# Side-chain swaps in a minibinder against an NTF2 family protein

The starting design is a 67-residue minibinder, modelled against a nuclear transport factor 2 family protein from Terriglobales.

Target sequence: MTKWIVALFSCAALWAAQPSAKDRQEVLAAMDAWKQATMNRDGAALQKLLHEDLTYSHSDGRTETKADVLKVVTTGKTIVEGIDFGETTVRVYGTTALVKGVVDFRNNAGGNKTTAHLNVLHVWLKGPGGWQMVGRQSTRLTP

Starting binder: SKLSPAEEKRYRYRLKNLQGYLGIREEAERTGDFDPKDFGEDYEPEESAPPEVLRQMIEKAEAKLAQ

A model of the two together, with the target as the first chain:
């Protein structure tokens, strides 16, 4: 009588919720926190959200470090007034996440307004304190 | 206009950006204070052009829109 139940346990395990659903929500929350910190010039929040090994590459071919990004966002001449994502995909691979999307950066430098229309890839790593951005690459798009 | 709706949208977008970059470059020439690292994502090769070149690009875009 006791030998009949082994197969039922195997089938039940296949219906367990995927861990990536919680991780996906955490990455989206980190993305929102990064957008707010950037627009609000919040260096303390960016310190927590940016990985020490960050490479942040712009559509003009420049690559910035974490220290460079912190300096330009907090004390640079451009204020980012909006970061408007369209369609976005989030893919989680263990402790690594890829966020890909088309985004408009609405910029203001001394009253001179511009919009960067970009296809971006963000790479996030999950560490003890949460998700941190370790890479960003962008390509300028024409609308 | 000879432009399609999509082409018109692209030229209006470009014109608005060129006007913004012209303002940035005119300020830089007036003050002598220009470091691209201070501006983040705003600088493509054509957007760092001198004001006279930006004005020529603006005129060309305006002419396209006026067709």
């Amino acid at each position: 009588m006791t030998k009949w139940i082994v197969a039922l346990f195997s089938c039940a395990a296949l219906w367990a919720a995927q861990p990536s659903a919680k991780d996906r929500q955490e990455v989206l929350a980190a993305m929102d926190a990064w957008k707010q910190a950037t627009m609000n010039r919040d260096g303390a929040a960016l310190q927590k959200l940016l990985h020490e090994d960050l490479t942040y590459s712009h559509s003009d071919g420049r690559t910035e470090t974490k220290a460079d990004v912190l300096k330009v966002v907090t004390t640079g001449k451009t204020i980012v007034e909006g970061i408007d994502f369209g369609e976005t995909t989030v893919r989680v691979y263990g402790t690594t996440a890829l966020v890909k999307g088309v985004v408009d950066f609405r910029n203001n430098a001394g009253g001179n307004k511009t919009t960067a229309h970009l296809n971006v890839l963000h790479v996030w790593l999950k560490g003890p304190g949460g998700w941190q951005m370790v890479g960003r690459q962008s390509t300028r798009l024409t609308p | 206009s000879k432009l399609s709706p999509a082409e018109e949208k692209r030229y209006r977008y470009r014109l608005k950006n060129l006007q913004g970059y012209l303002g940035i470059r005119e300020e830089a020439e007036r003050t002598g204070d220009f470091d691209p690292k201070d501006f983040g994502e705003d600088y493509e090769p054509e957007e760092s052009a001198p004001p006279e070149v930006l004005r020529q690009m603006i005129e060309k875009a305006e002419a396209k829109l006026a067709q």

The binder's first helix lies along the target strand carrying Thr114, Thr115 and His117. An acidic binder loop then runs past the target's Lys77, Arg62, Arg136 and Arg140.

All structures and outcomes here are computed predictions, not measurements. Each step makes one or two swaps in the template, the best binder so far.

## 1. I24Q and G40E

Binder helix residue Ile24 rests against target Ala109 and Asn112, while loop residue Gly40 hydrogen-bonds through its backbone to target Arg62. Applied to the template, the pair strongly disfavors predicted binding.

Gln24 keeps the packing and adds a hydrogen bond to Asn112's backbone, and Glu40 forms a salt bridge with Arg62. However, binder Asp38 loses its backbone bond to target Lys77. A distorted loop may outweigh the new contacts, though neither swap can be blamed alone.

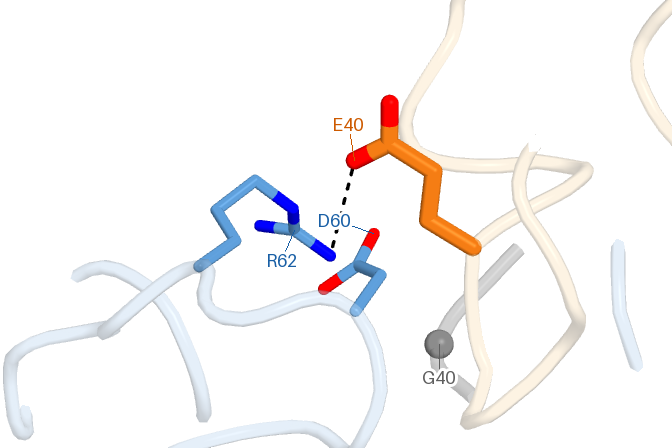
G40E by target Asp60 and Arg62, with the old binder overlaid on the new pose (old side chain gray, new orange, target residues blue). Only one of the repeated predictions is pictured each time, with dashes for its possible hydrogen bonds; the text follows the consensus of the predictions, so the two can differ.

## 2. E44L

In the binder loop, Glu44 hydrogen-bonds to target Ser59 and forms a salt bridge with target Arg140. The swap doesn't appreciably move predicted binding, so the template stays.

Leu44 only packs against Arg140, but binder Asp42 picks up hydrogen bonds to Ser59, which may compensate.

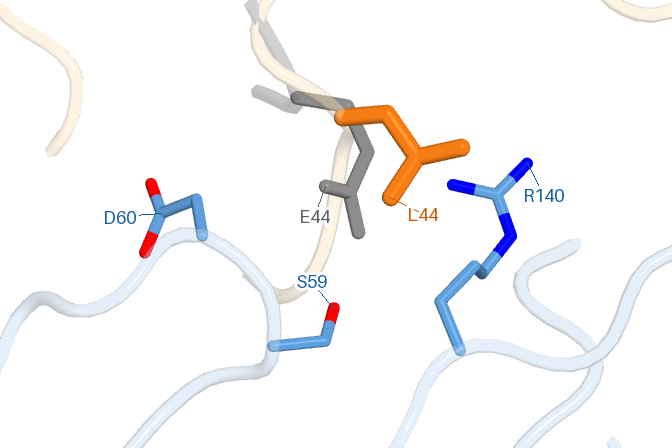
E44L with target Ser59, Asp60 and Arg140.

## 3. R10E

Arg10, on the binder helix, leans on target Thr142 and Pro143. R10E seems to leave predicted affinity intact and is not kept.

Glu10 still touches Thr142. Tolerance of a charge reversal suggests that this position contributes little.

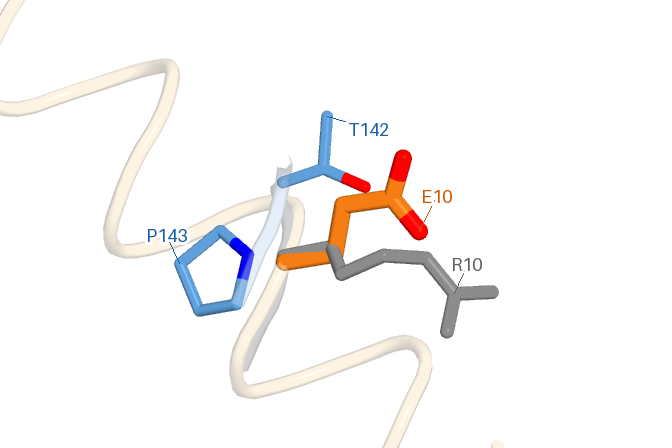
R10E with target Thr142 and Pro143.

## 4. K37G

Binder loop residue Lys37 only grazes target Glu64 and Val72. Status of K37G: predicted affinity diminished versus the template.

Gly37 gains a backbone hydrogen bond to target Thr78, but binder Asp38 loses its backbone bond to target Lys77, and binder Phe39 slips off target Lys77 and Ala109. Glycine's flexibility may unsettle this stretch.

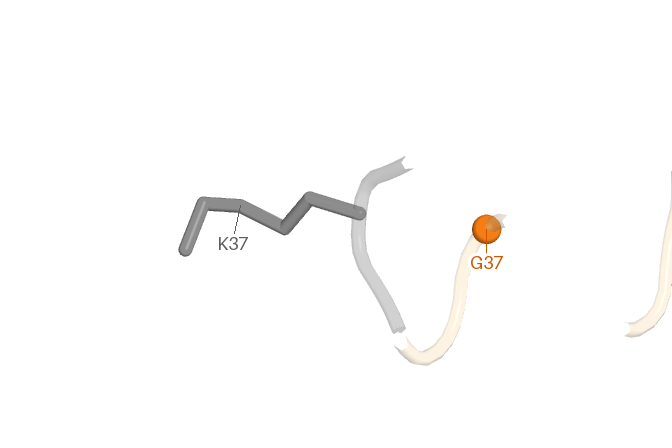
K37G, with no target residue near enough to be drawn.

## 5. G20E

Gly20, in the binder helix, makes glancing contact with target Asn112, Lys113 and Thr114. Logged G20E. Predicted affinity for the target: much worsened.

The variant has no reliable pose from which to read contacts. The helix probably lies too close to the target strand to admit a large side chain.

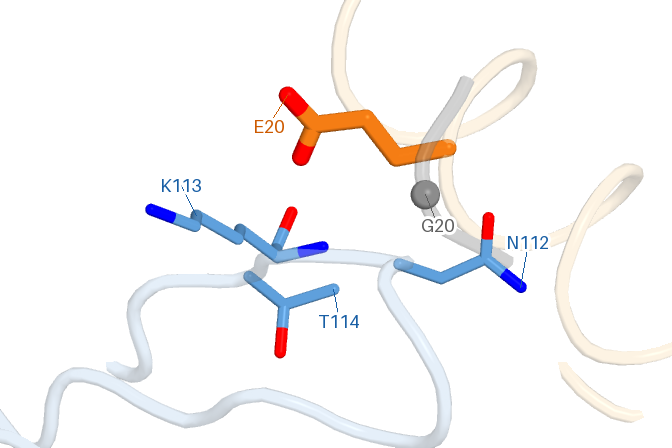
G20E with target Asn112, Lys113 and Thr114.

## 6. D33Y

Binder loop residue Asp33 forms a salt bridge with target Lys77. Applied to the template, D33Y is predicted to be binding-neutral, and it is not adopted.

Tyr33 finds no lasting partner. The lost bridge appears dispensable, perhaps because water already competes for both charges.

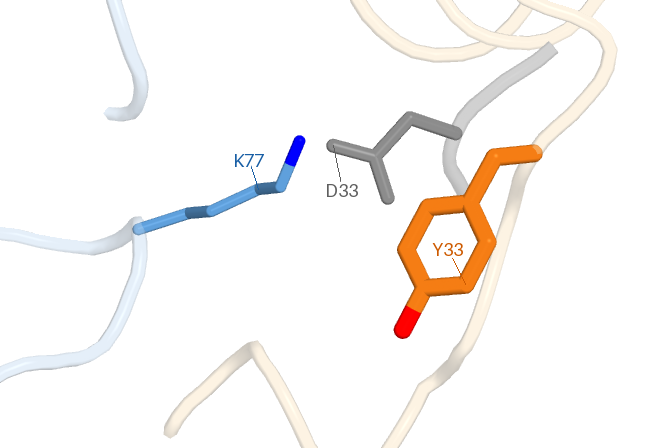
D33Y with target Lys77.

## 7. G40A

Binder Gly40, with its backbone bond to target Arg62, now changes alone. The swap impairs predicted binding to the target.

Ala40 keeps that bond, yet binder Asp38 again loses its backbone link to target Lys77, and binder Phe39 leaves the same lysine. Glutamate here came with the same losses, so the loop may need a backbone shape that glycine adopts most easily.

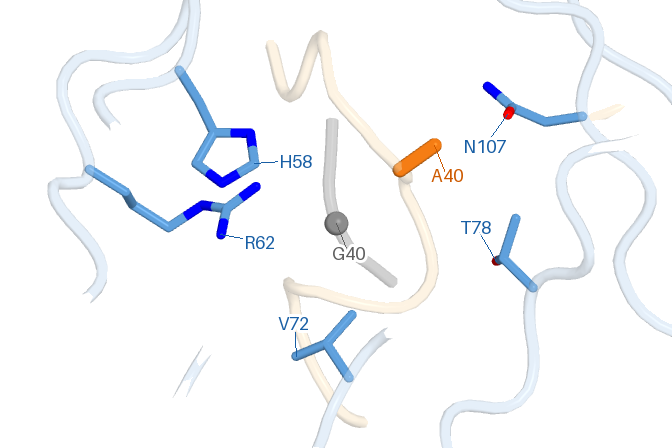
G40A with target His58, Arg62, Val72, Thr78 and Asn107.

## 8. Y13F and E47L

Binder helix residue Tyr13 lies against target Thr115, His117 and Pro143, hydrogen-bonding to the backbone of the first two. Loop residue Glu47 forms a salt bridge with target Arg140. Together the swaps seem to enhance predicted affinity, and this variant becomes the template.

Phe13 keeps the packing without the hydrogen bonds, and Leu47 has no stable target contact. The ring apparently matters more than its hydroxyl, but the contacts don't explain the gain, and neither swap is tested alone.

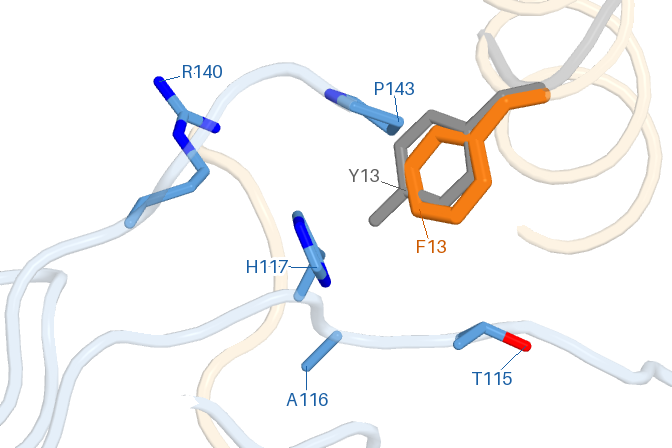
Y13F with target Thr115, Ala116, His117, Arg140 and Pro143.

## 9. G20Y

Binder Gly20, which skims target Asn112, Lys113 and Thr114, now becomes aromatic. Status of G20Y: predicted affinity sharply diminished versus the template.

Again no dependable pose emerges. Both a charged and an aromatic side chain fare badly, which points to lack of room.

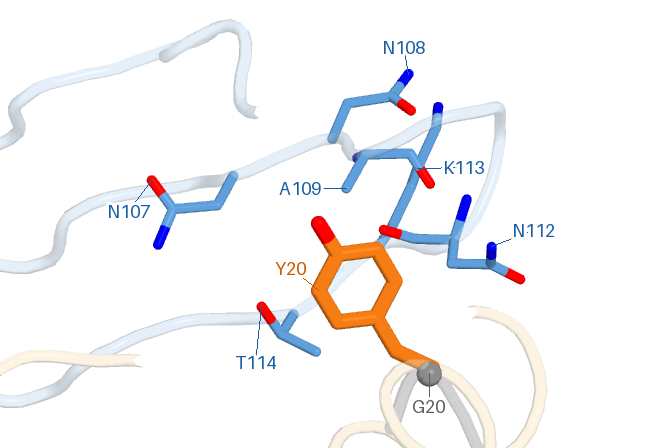
G20Y overlaid on the earlier design's pose, near target Asn107, Ala109, Asn112, Lys113 and Thr114.

## 10. F39I

In the binder loop, Phe39 sits against target Lys77 and Ala109. Logged F39I. Predicted affinity for the target: worsened.

Ile39 merely brushes target Thr78 and Asn107. Binder Asp38 loses its backbone bond to Lys77, and binder Glu46 its salt bridge to target Arg140. A shorter, branched side chain probably cannot cover the surface that the flat ring does.

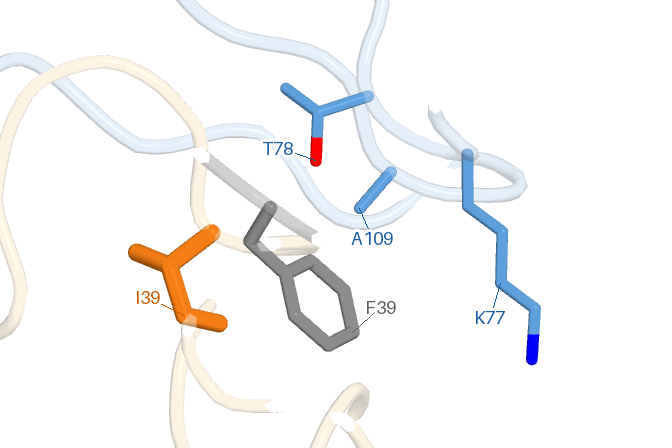
F39I with target Lys77, Thr78 and Ala109.

## 11. N17Q

Binder helix residue Asn17 touches target Thr114 and hydrogen-bonds to the backbone of target Thr115. Applied to the template, N17Q disfavors predicted binding.

Gln17 keeps both interactions and also packs against Thr115, so the contacts don't account for the drop. Its extra methylene may fit awkwardly in a gap suited to asparagine.

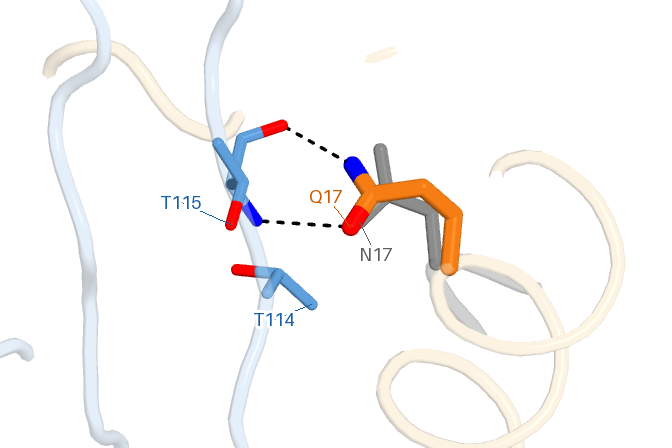
N17Q with target Thr114 and Thr115.

## 12. G23A

Gly23, one helical turn beyond the binder's Gly20, scarcely reaches target Asn112. The swap impairs predicted binding to the target.

Ala23 packs against Asn112, and binder Asp42 gains a hydrogen bond to target Thr114. Although alanine usually stabilizes helices, its methyl may hold this one slightly off the target.

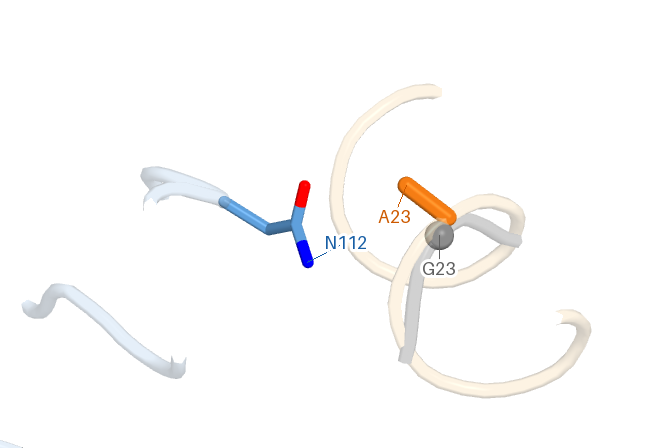
G23A with target Asn112.

## 13. D42T

In the current template, binder loop residue Asp42 touches target Leu118, forms a salt bridge with Arg136 and hydrogen-bonds to Ser138. D42T seems to enhance predicted affinity and is carried forward in the template.

Thr42 instead packs against and hydrogen-bonds to target Thr78, while binder Glu41 bridges to Arg136. A small, neutral side chain may settle more easily here and ease repulsion within the acidic loop.

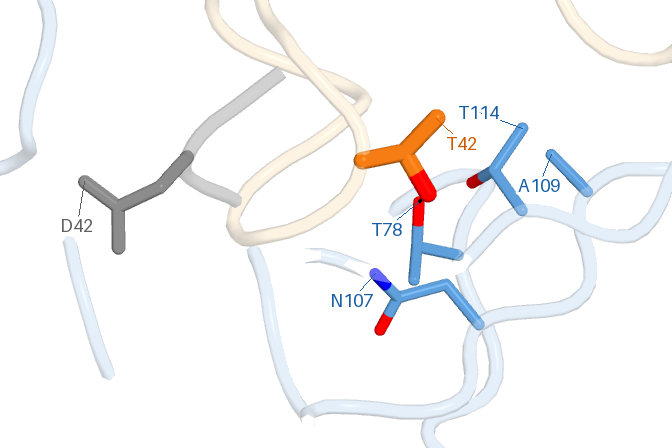
D42T by target Thr78, Asn107, Ala109 and Thr114, with the old binder overlaid on the new pose.

## 14. I24M and Y43F

Binder Ile24 contacts target Ala109 and Asn112, and loop residue Tyr43 lies against target Asp60 and Arg62. Status of the pair: predicted affinity greatly diminished versus the template.

Both new residues keep those partners, and Met24 also reaches target Thr114. Elsewhere, binder Glu41 loses its backbone bond to target Asn107, and binder Arg14 comes near the like-charged target Arg140. These shifts may contribute, but the cost cannot be assigned to either swap.

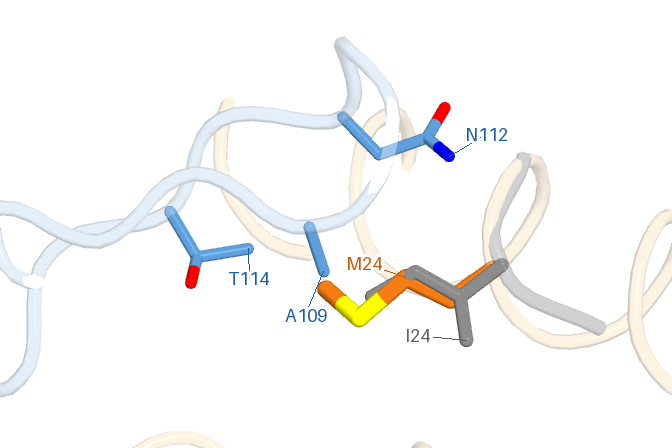
I24M with target Ala109, Asn112 and Thr114.

## 15. E41F

Binder loop residue Glu41 hydrogen-bonds to target Tyr56, packs against Phe105 and pairs with Arg136, while its backbone bonds to Asn107. Logged E41F. Predicted affinity for the target: worsened.

Phe41 nestles among target Tyr56, His58, Val73, Val80 and Phe105 but loses the polar interactions. The pocket has room for a ring, yet it appears to prefer a carboxylate that satisfies Tyr56 and Arg136.

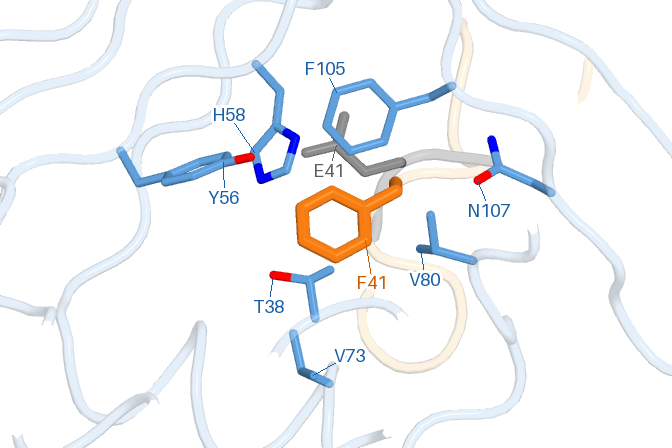
E41F with target Tyr56, His58, Val73, Val80, Phe105 and Asn107.

## 16. Y43R and E44H

Binder Tyr43 rests on target Asp60 and Arg62, and binder Glu44 engages target Ser59 and Arg140. Applied to the template, these swaps strongly disfavor predicted binding.

Arg43 sits against the like-charged Arg62, and His44 retains only packing on Arg140. Binder Glu41 also loses its bonds to target Tyr56 and Asn107. Because leucine was tolerated at position 44 in an earlier template, repulsion at position 43 is the likelier cause, though it is not isolated.

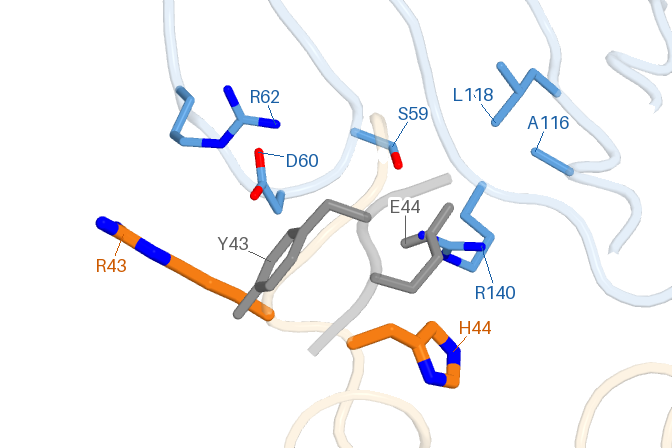
Y43R and E44H with target Ser59, Asp60, Arg62 and Arg140.

## The resulting design

The best design comes from step 13 and carries Y13F, E47L and D42T. Its interface is confidently modelled, and it is predicted to bind far better than the start.

Final binder: SKLSPAEEKRYRFRLKNLQGYLGIREEAERTGDFDPKDFGETYEPELSAPPEVLRQMIEKAEAKLAQ

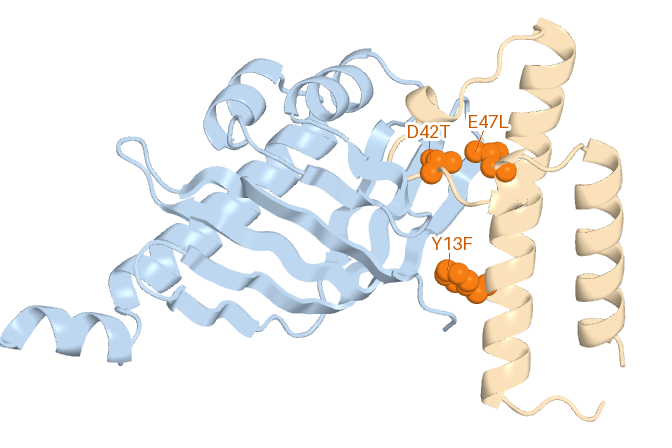
The whole final complex, with the target pale blue, the binder pale orange and side chains that differ from the start as orange spheres.

## What this target wants

Along the binder helix, the predictions favor a close fit to the target strand: an aromatic ring at 13, asparagine at 17, and glycine at 20 and 23. Added bulk at 17, 20 or 23 lowers predicted affinity. Ile24 is reasonable to keep, although it changes only in paired swaps.

In the binder loop, they favor lysine over glycine at 37, phenylalanine at 39 and glycine at 40. Every variant that loses the backbone bond between binder Asp38 and target Lys77 fares worse. They also favor glutamate at 41, facing target Tyr56 and Arg136, and threonine over aspartate at 42, beside target Thr78. Tyr43 is worth retaining, and positive charge next to target Arg62 is probably best avoided.

Binder positions 10, 33 and 44 each tolerate the single swap tried, and the salt bridge from 47 appears expendable. Overall, the predictions favor preserving the helix's snug fit and the loop's shape over adding contacts.